# Substitutions in a minibinder against glutaredoxin-2

The target is mitochondrial glutaredoxin-2 from Entelegynae.

Target sequence: MGGSASSSSPKLLYTVERNRINDLITKNCVVIFSKTQCVYCRKVKKLLTESSVSFLSIELDKREDGTNLQNALHEITGARTVPRVFINKECVGGASDVEKLQKENKLMEKIEMCGNKL

Starting binder sequence: SWFDEEDIPFAAEWFFSELAQDPGTRRRFERLFDAGDRGGMLRFLRRLMLEEGIAAPNEVTEDPLERLLRHIIRNFRDFLRRLAQQ

Predicted complex (target, then binder):
């Protein structure tokens, strides 16, 4: 939603959820959209914690709007799988993508672009 | 590769939680279990993980799923017993 709405334009799906996602990723350097019983979510959180990286975790399975948020994430990112990881307002992907960034020594580079919001 | 032995009970807890919340899905799995249809159960597990978005297609390969399914089968009757006691 690019900041203008037309009363007669086709509506983007999950407009409210898109705005919630945009707000979260703008205010927090690292945001993980997650489910509490997801193995891959647990592994990403462990990797970040061991790297001393602060993050906001949104547990989709604990929210009334969780399914709609997950569907909005699909529309925004092209995937609805968890984890969905955002760094500096950009989706970096899921668990395998974060692992790849770590192995390539690029994970901390992306986090450092957030400045003091870690 | 991402399913270490310590991950198996955790993933099984997710699976049982899904079945507890959806009686229809639970009954479909139970029929496969009662029939001893291991291949059917494996396909069921894979489909559910993909549909619920907790794994990507490249993350649900045959070997990790078989180890997870073995754990699920071993504990399924205990799960049903606990659920019925609510």

Every structure and outcome here comes from computation, and none has been measured.

## E6Q and D7E

Do E6Q and D7E improve complementarity with the target? No, predicted binding worsens. In the binder's first helix, Asp7 forms salt bridges with target Arg42 and Lys43 and rests against Val39, while binder Glu6 only grazes that arginine. The variant cannot be placed reliably. A longer acid at position 7 may fit poorly, or the charge lost at position 6 may matter.

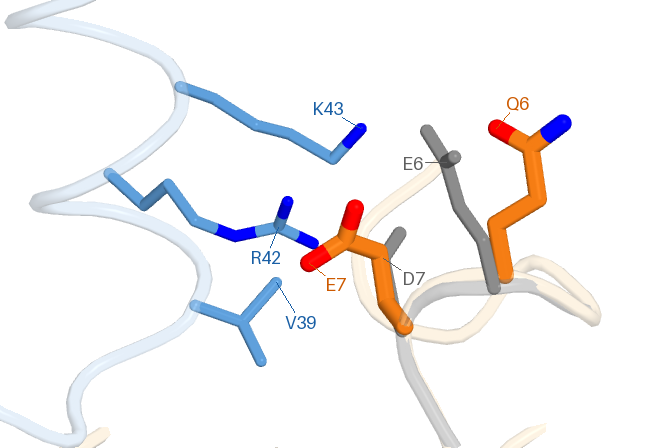
E6Q and D7E overlaid on the earlier pose, with old side chains in gray, new ones in orange, and target Val39, Arg42 and Lys43 in blue. Dashes in these pictures mark polar contacts in a single prediction; the text follows the consensus of the predictions, so the two can differ.

## E51W and G53M

Is any binding benefit predicted from E51W and G53M? None, the pair is a computed liability. Binder Glu51 and Gly53 use their backbones to hydrogen-bond with target Arg80 and Val82, respectively. With both enlarged, no dependable pose emerges. The added bulk may disturb the turn out of helix 3 that presents those backbone groups.

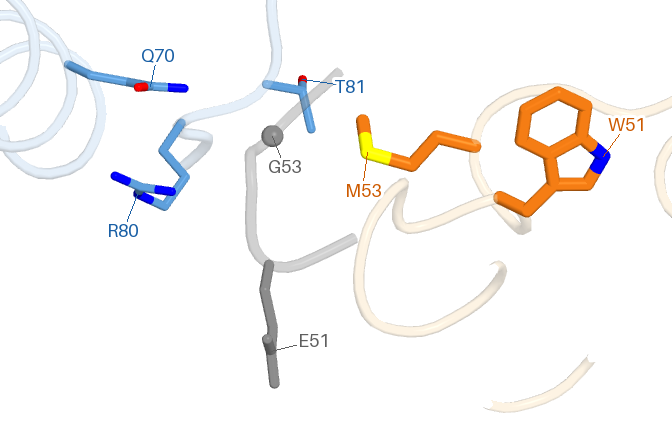
E51W and G53M overlaid on the earlier pose, beside target Gln70, Arg80 and Thr81.

## D7T

Is D7T likely to reinforce the interaction? No, it is predicted to undermine it, and the binder's placement becomes uncertain. Threonine is neutral and cannot replace aspartate's salt bridges to target Arg42 and Lys43. This single substitution suggests that the basic patch needs an acidic partner.

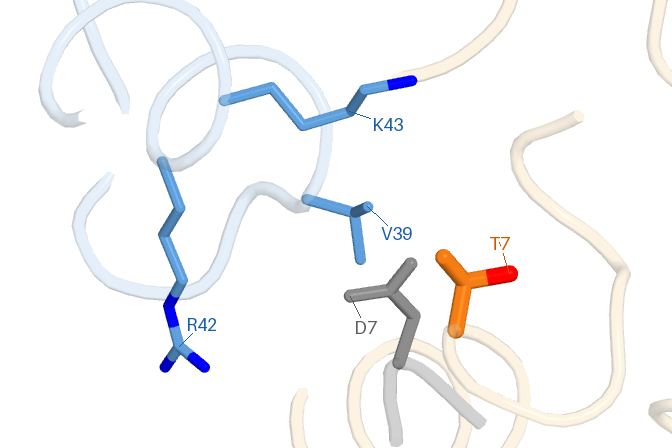
D7T with target Val39, Arg42 and Lys43.

## W2I and F10Y

Would W2I and F10Y strengthen the modelled grip? No, the predicted grip weakens. Binder Trp2 lies against target Tyr40, Lys43, Ala95 and Glu99, hydrogen-bonding to the last, while binder Phe10 covers target Gln37, Cys38, Val39 and Arg42. Isoleucine offers less surface, and tyrosine adds a hydroxyl that needs a partner. Either could hurt, but there is no trustworthy pose to inspect.

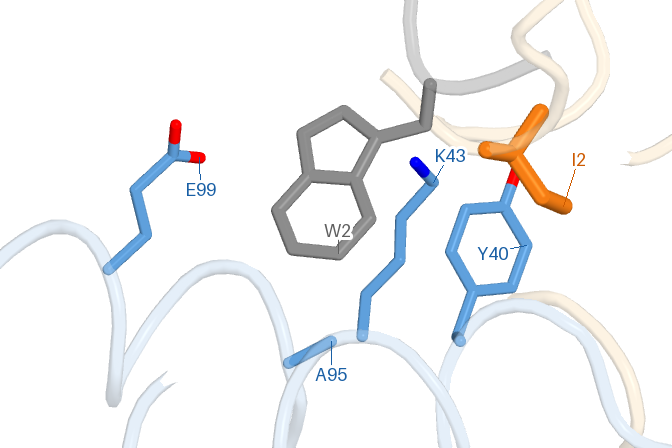
W2I overlaid on the earlier pose, among target Tyr40, Lys43, Ala95 and Glu99.

## P9A

Does P9A improve the fit at the interface? Yes, predicted binding improves, and this variant becomes the running best. Neither residue at position 9 steadily touches the target, so the effect is probably indirect: alanine suits a helix better than proline does.

Binder Glu6 gains a salt bridge to target Arg42, and binder Ala11 and Ala55 settle against target Val39 and Tyr40, respectively. In exchange, the binder gives up Trp2's hydrogen bond to target Glu99, Asp4's salt bridge to target Lys43 and Asp7's contact with target Val39.

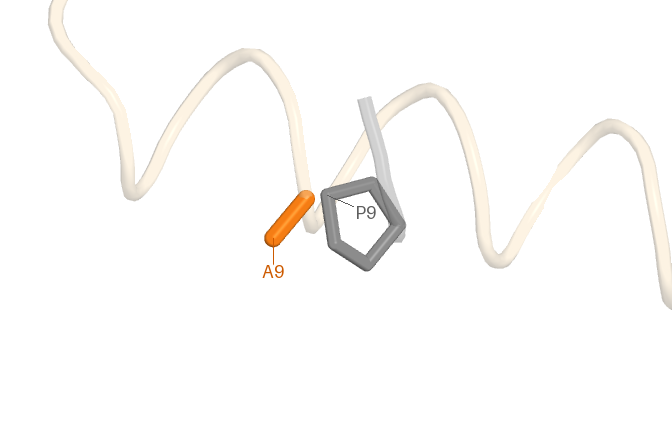
P9A, with no target residue near enough to draw.

## F44L and V60P

Is any binding benefit expected from F44L and V60P? None, together they are a predicted liability. Binder position 44, in helix 3, has no steady target contact either way, and loop position 60 loses its faint touch on target Tyr40. Binder Ala55 and Glu59 also let go of that tyrosine. Gains elsewhere, including a salt bridge from binder Glu52 to target Lys35, apparently do not compensate.

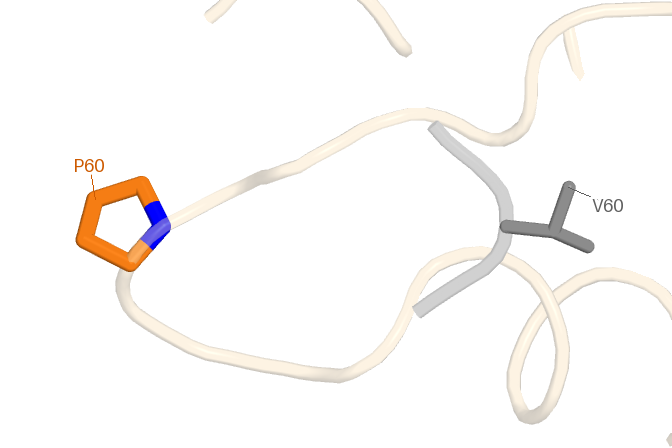
V60P, with the old binder overlaid on the new pose and no target residue close enough to show.

## V60P

Is V60P alone likely to reinforce the interaction? No, the computed interaction is undermined. Binder Glu59 again loses its packing and backbone hydrogen bond with target Tyr40, and binder Ala11 leaves target Val39. Although binder Pro57 now meets Tyr40 and binder Ala55 bonds to the backbone of target Val82, proline seems to reshape this design's loop at Glu59's expense.

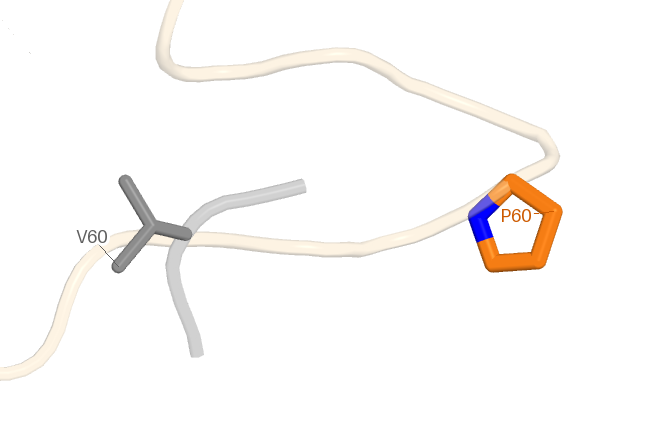
V60P alone, with the old binder overlaid on the new pose and no target residue within drawing range.

## E18M and P64F

Would E18M and P64F tighten the modelled grip? Yes, predicted binding strengthens greatly, and both join P9A in the running best. Binder Pro64 had no steady target contact, whereas Phe64 reaches from helix 4 to target Val39. Position 18 remains without a steady contact. Binder Ser17 also gains a hydrogen bond to target Gln37, and binder Met49 meets target Tyr40.

Covering a hydrophobic valine with an aromatic ring is a plausible explanation, as is removing a proline from a helix. Neither substitution is tested alone, however, so the credit belongs to the pair.

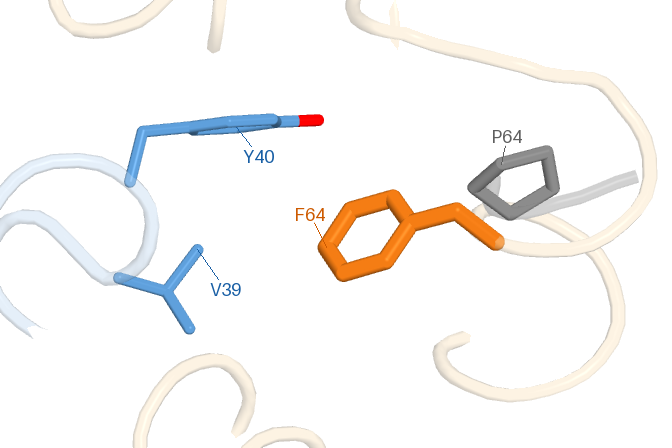
P64F with target Val39 and Tyr40.

## A55L and E59N

Do A55L and E59N improve complementarity? No, predicted binding worsens sharply. Binder Glu59 holds target Tyr40 and hydrogen-bonds to target Ser96 and the backbone of Ala95 and Ser96. Asn59 merely brushes Ser96. Binder Leu55 keeps alanine's contact with Tyr40, but binder Met49 loses its own. A carboxylate suits the exposed backbone amides at the start of a helix, and the shorter, neutral asparagine may serve poorly there, though leucine's bulk could also contribute.

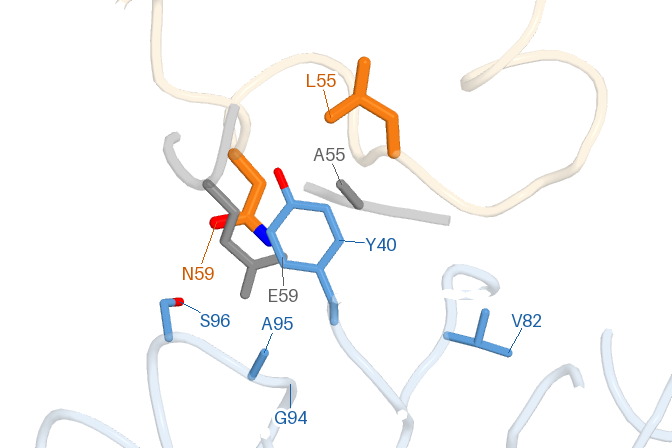
A55L and E59N with target Tyr40, Val82, Gly94, Ala95 and Ser96.

## E6A and A55E

Do E6A and A55E bring any predicted benefit? None, they are a large computed liability. Ala6 cannot keep the salt bridge to target Arg42. Binder Glu55 gains hydrogen bonds to target Val82, Ala95 and Ser96, but binder Glu59 loses target Tyr40 and binder Ser17 loses its bond to target Gln37. The two loop glutamates may compete for one site, so new contacts need not mean a better interface.

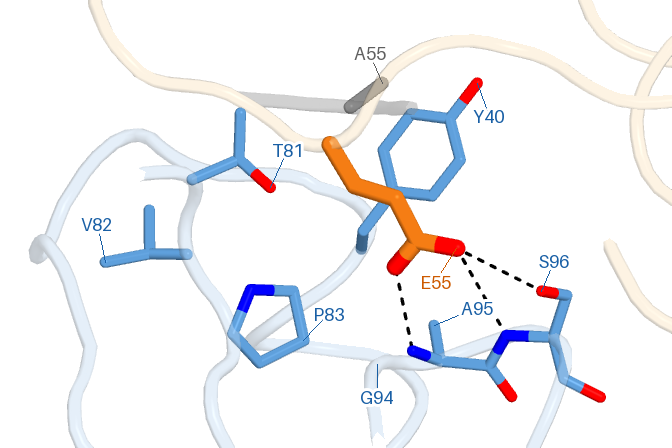
A55E with target residues including Tyr40, Val82, Gly94, Ala95 and Ser96.

## E59K and F64W

Are E59K and F64W likely to reinforce the interaction? No, they are predicted to undermine it severely, leaving no reliable pose. Lysine reverses the charge that faced target Ala95 and Ser96, and tryptophan enlarges the ring that met target Val39. Charge mismatch, crowding or both could be responsible.

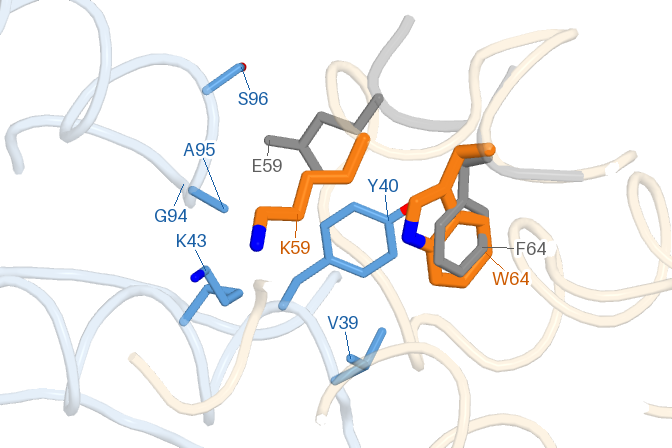
E59K and F64W overlaid on the earlier pose, near target Val39, Tyr40, Ala95 and Ser96.

## W2F and V60I

Would W2F and V60I strengthen the modelled hold? No, predicted binding stays roughly where it was, and neither is kept. Binder Phe2 retains tryptophan's contacts with target Lys43 and Glu99 but loses Ala95. Binder Ile60, like valine, only skims target Tyr40. A smaller aromatic ring appears adequate at position 2.

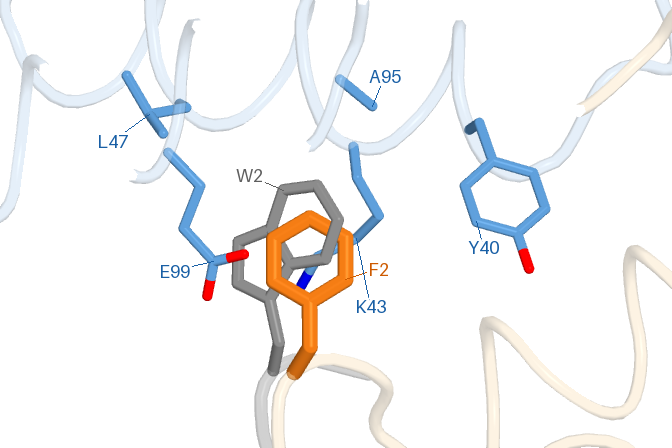
W2F with target Tyr40, Lys43, Leu47, Ala95 and Glu99.

## F3Q and D7L

Do F3Q and D7L make the surfaces more complementary? No, predicted binding is far worse, and the pose is uncertain. Binder Phe3 had nestled against target Val39, Tyr40 and Lys43, while binder Asp7 paired with target Arg42 and Lys43. The likely trouble is a polar group facing hydrophobic surface together with a hydrophobic group facing charges.

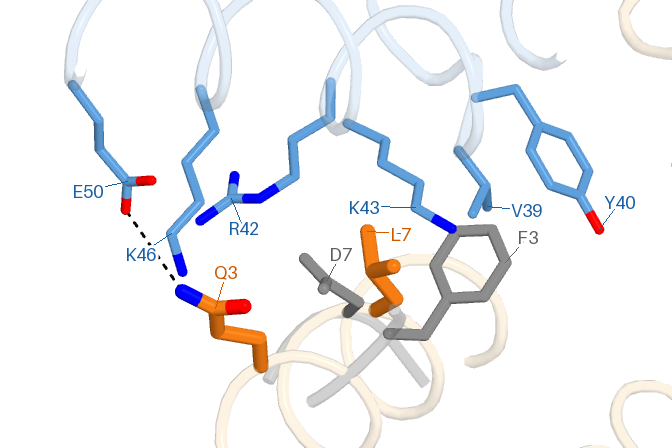
F3Q and D7L with target residues including Val39, Tyr40, Arg42 and Lys43.

## F10L

Is any binding benefit predicted from F10L? None, it is a major computed liability. Binder Phe10 spans target Gln37, Val39 and Arg42, but leucine reaches only the arginine. A regained contact between binder Asp7 and target Val39 does not make up for this. Hydrophobicity alone seems insufficient here without the ring's breadth.

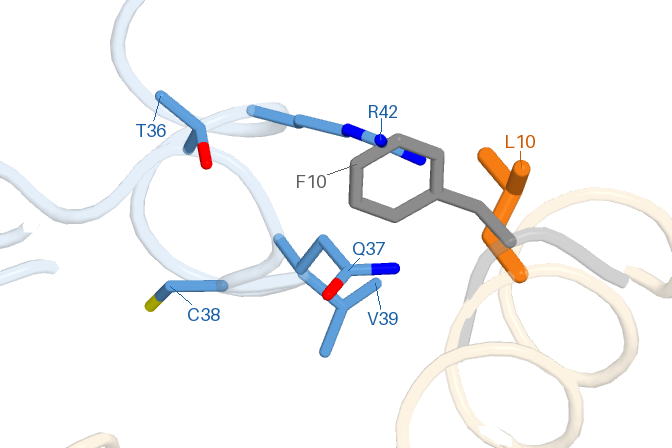
F10L with target Thr36, Gln37, Cys38, Val39 and Arg42.

## R28E

Is R28E likely to reinforce the interaction? No, the predicted interaction is left about as it is, and the running best keeps arginine. Binder position 28, in helix 2, has no lasting target contact with either side chain, which probably explains why the charge reversal is tolerated.

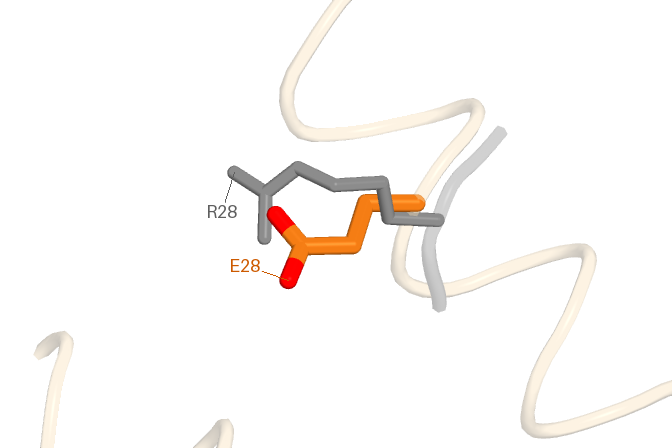
R28E, with no target residue close enough to appear.

## F44L and V60P with Met18 and Phe64 present

Would F44L and V60P strengthen the modelled grip of the running best? Yes, predicted binding strengthens, and both are carried forward. Binder position 44 still has no steady target contact, Pro60 touches target Tyr40 as lightly as valine did, and binder Ser17 loses its hydrogen bond to target Gln37. These contacts do not explain the gain.

The same pair hurt earlier, when binder Glu59 lost target Tyr40. Here that contact survives, which suggests that the effect of a substitution depends on the design that receives it.

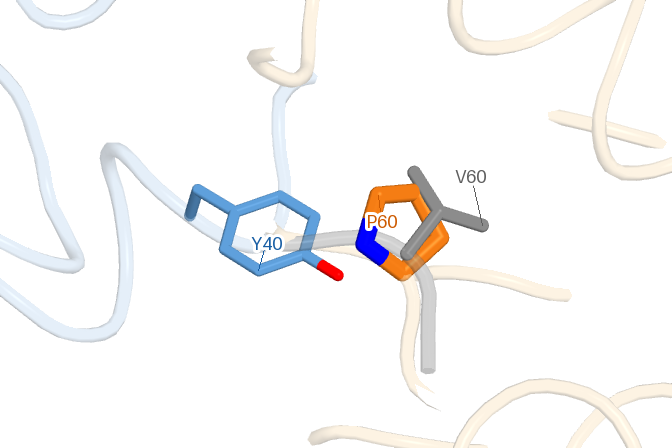
V60P beside target Tyr40.

## D7G and A56S

Do D7G and A56S improve the fit to the target? No, predicted binding worsens greatly, with no dependable placement. Binder Asp7 by now forms salt bridges with target Arg42, Lys43 and Lys46, whereas binder Ala56, in the loop, hardly reaches target Thr81. Glycine removes the charge and may loosen the helix, making it the likelier cause, although serine's share is untested.

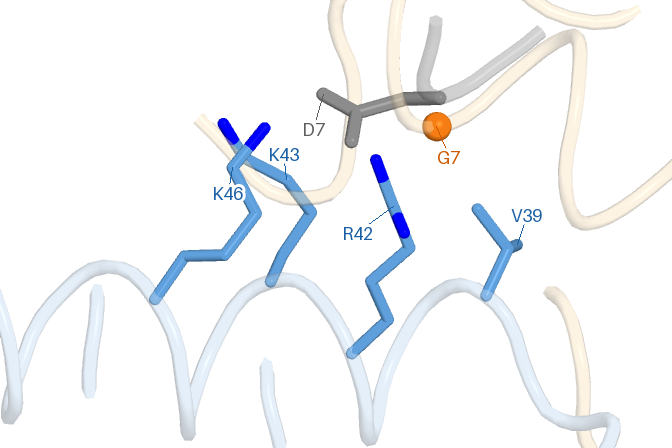
D7G overlaid on the earlier pose, with target Val39, Arg42, Lys43 and Lys46.

## The overall best design and what the target wants

The overall best carries P9A, E18M, F44L, V60P and P64F. It is predicted to bind far better than the starting design, and its interface is modelled with confidence.

Final binder sequence: SWFDEEDIAFAAEWFFSMLAQDPGTRRRFERLFDAGDRGGMLRLLRRLMLEEGIAAPNEPTEDFLERLLRHIIRNFRDFLRRLAQQ

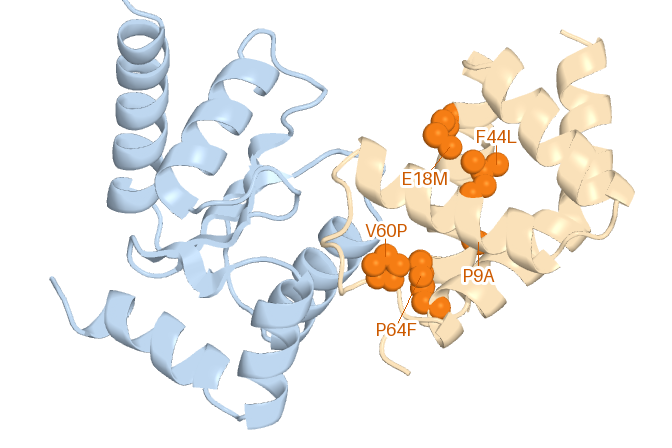
The final complex, with the target in pale blue, the binder in pale orange and side chains that differ from the start as orange spheres.

The predictions favor hydrophobic cover around target Val39 and Tyr40, supplied by binder Phe3, Phe10 and Phe64 with help from Ala11, Met49 and Ala55. Position 10 does best with phenylalanine among the residues tried, while position 2 appears to accept tryptophan or phenylalanine.

They also favor acids facing target Arg42, Lys43 and Lys46, centered on binder Asp7 and flanked by Asp4 and Glu6. Every variant that replaces Asp7 fares worse. In the binder's loop, they favor Gly53 against the backbone of target Val82, a small residue at 55, and Glu59 linking target Tyr40 with Ala95 and Ser96.

The changes to avoid, by these predictions, are neutralizing binder Asp7 or Glu59, shrinking Phe10, and crowding the loop or pulling it off target Tyr40, though several of these lessons rest on paired substitutions. Positions with little target contact still matter: alanine is favored over proline at 9, while Leu44 with Pro60 helps only in the design that already carries Met18 and Phe64.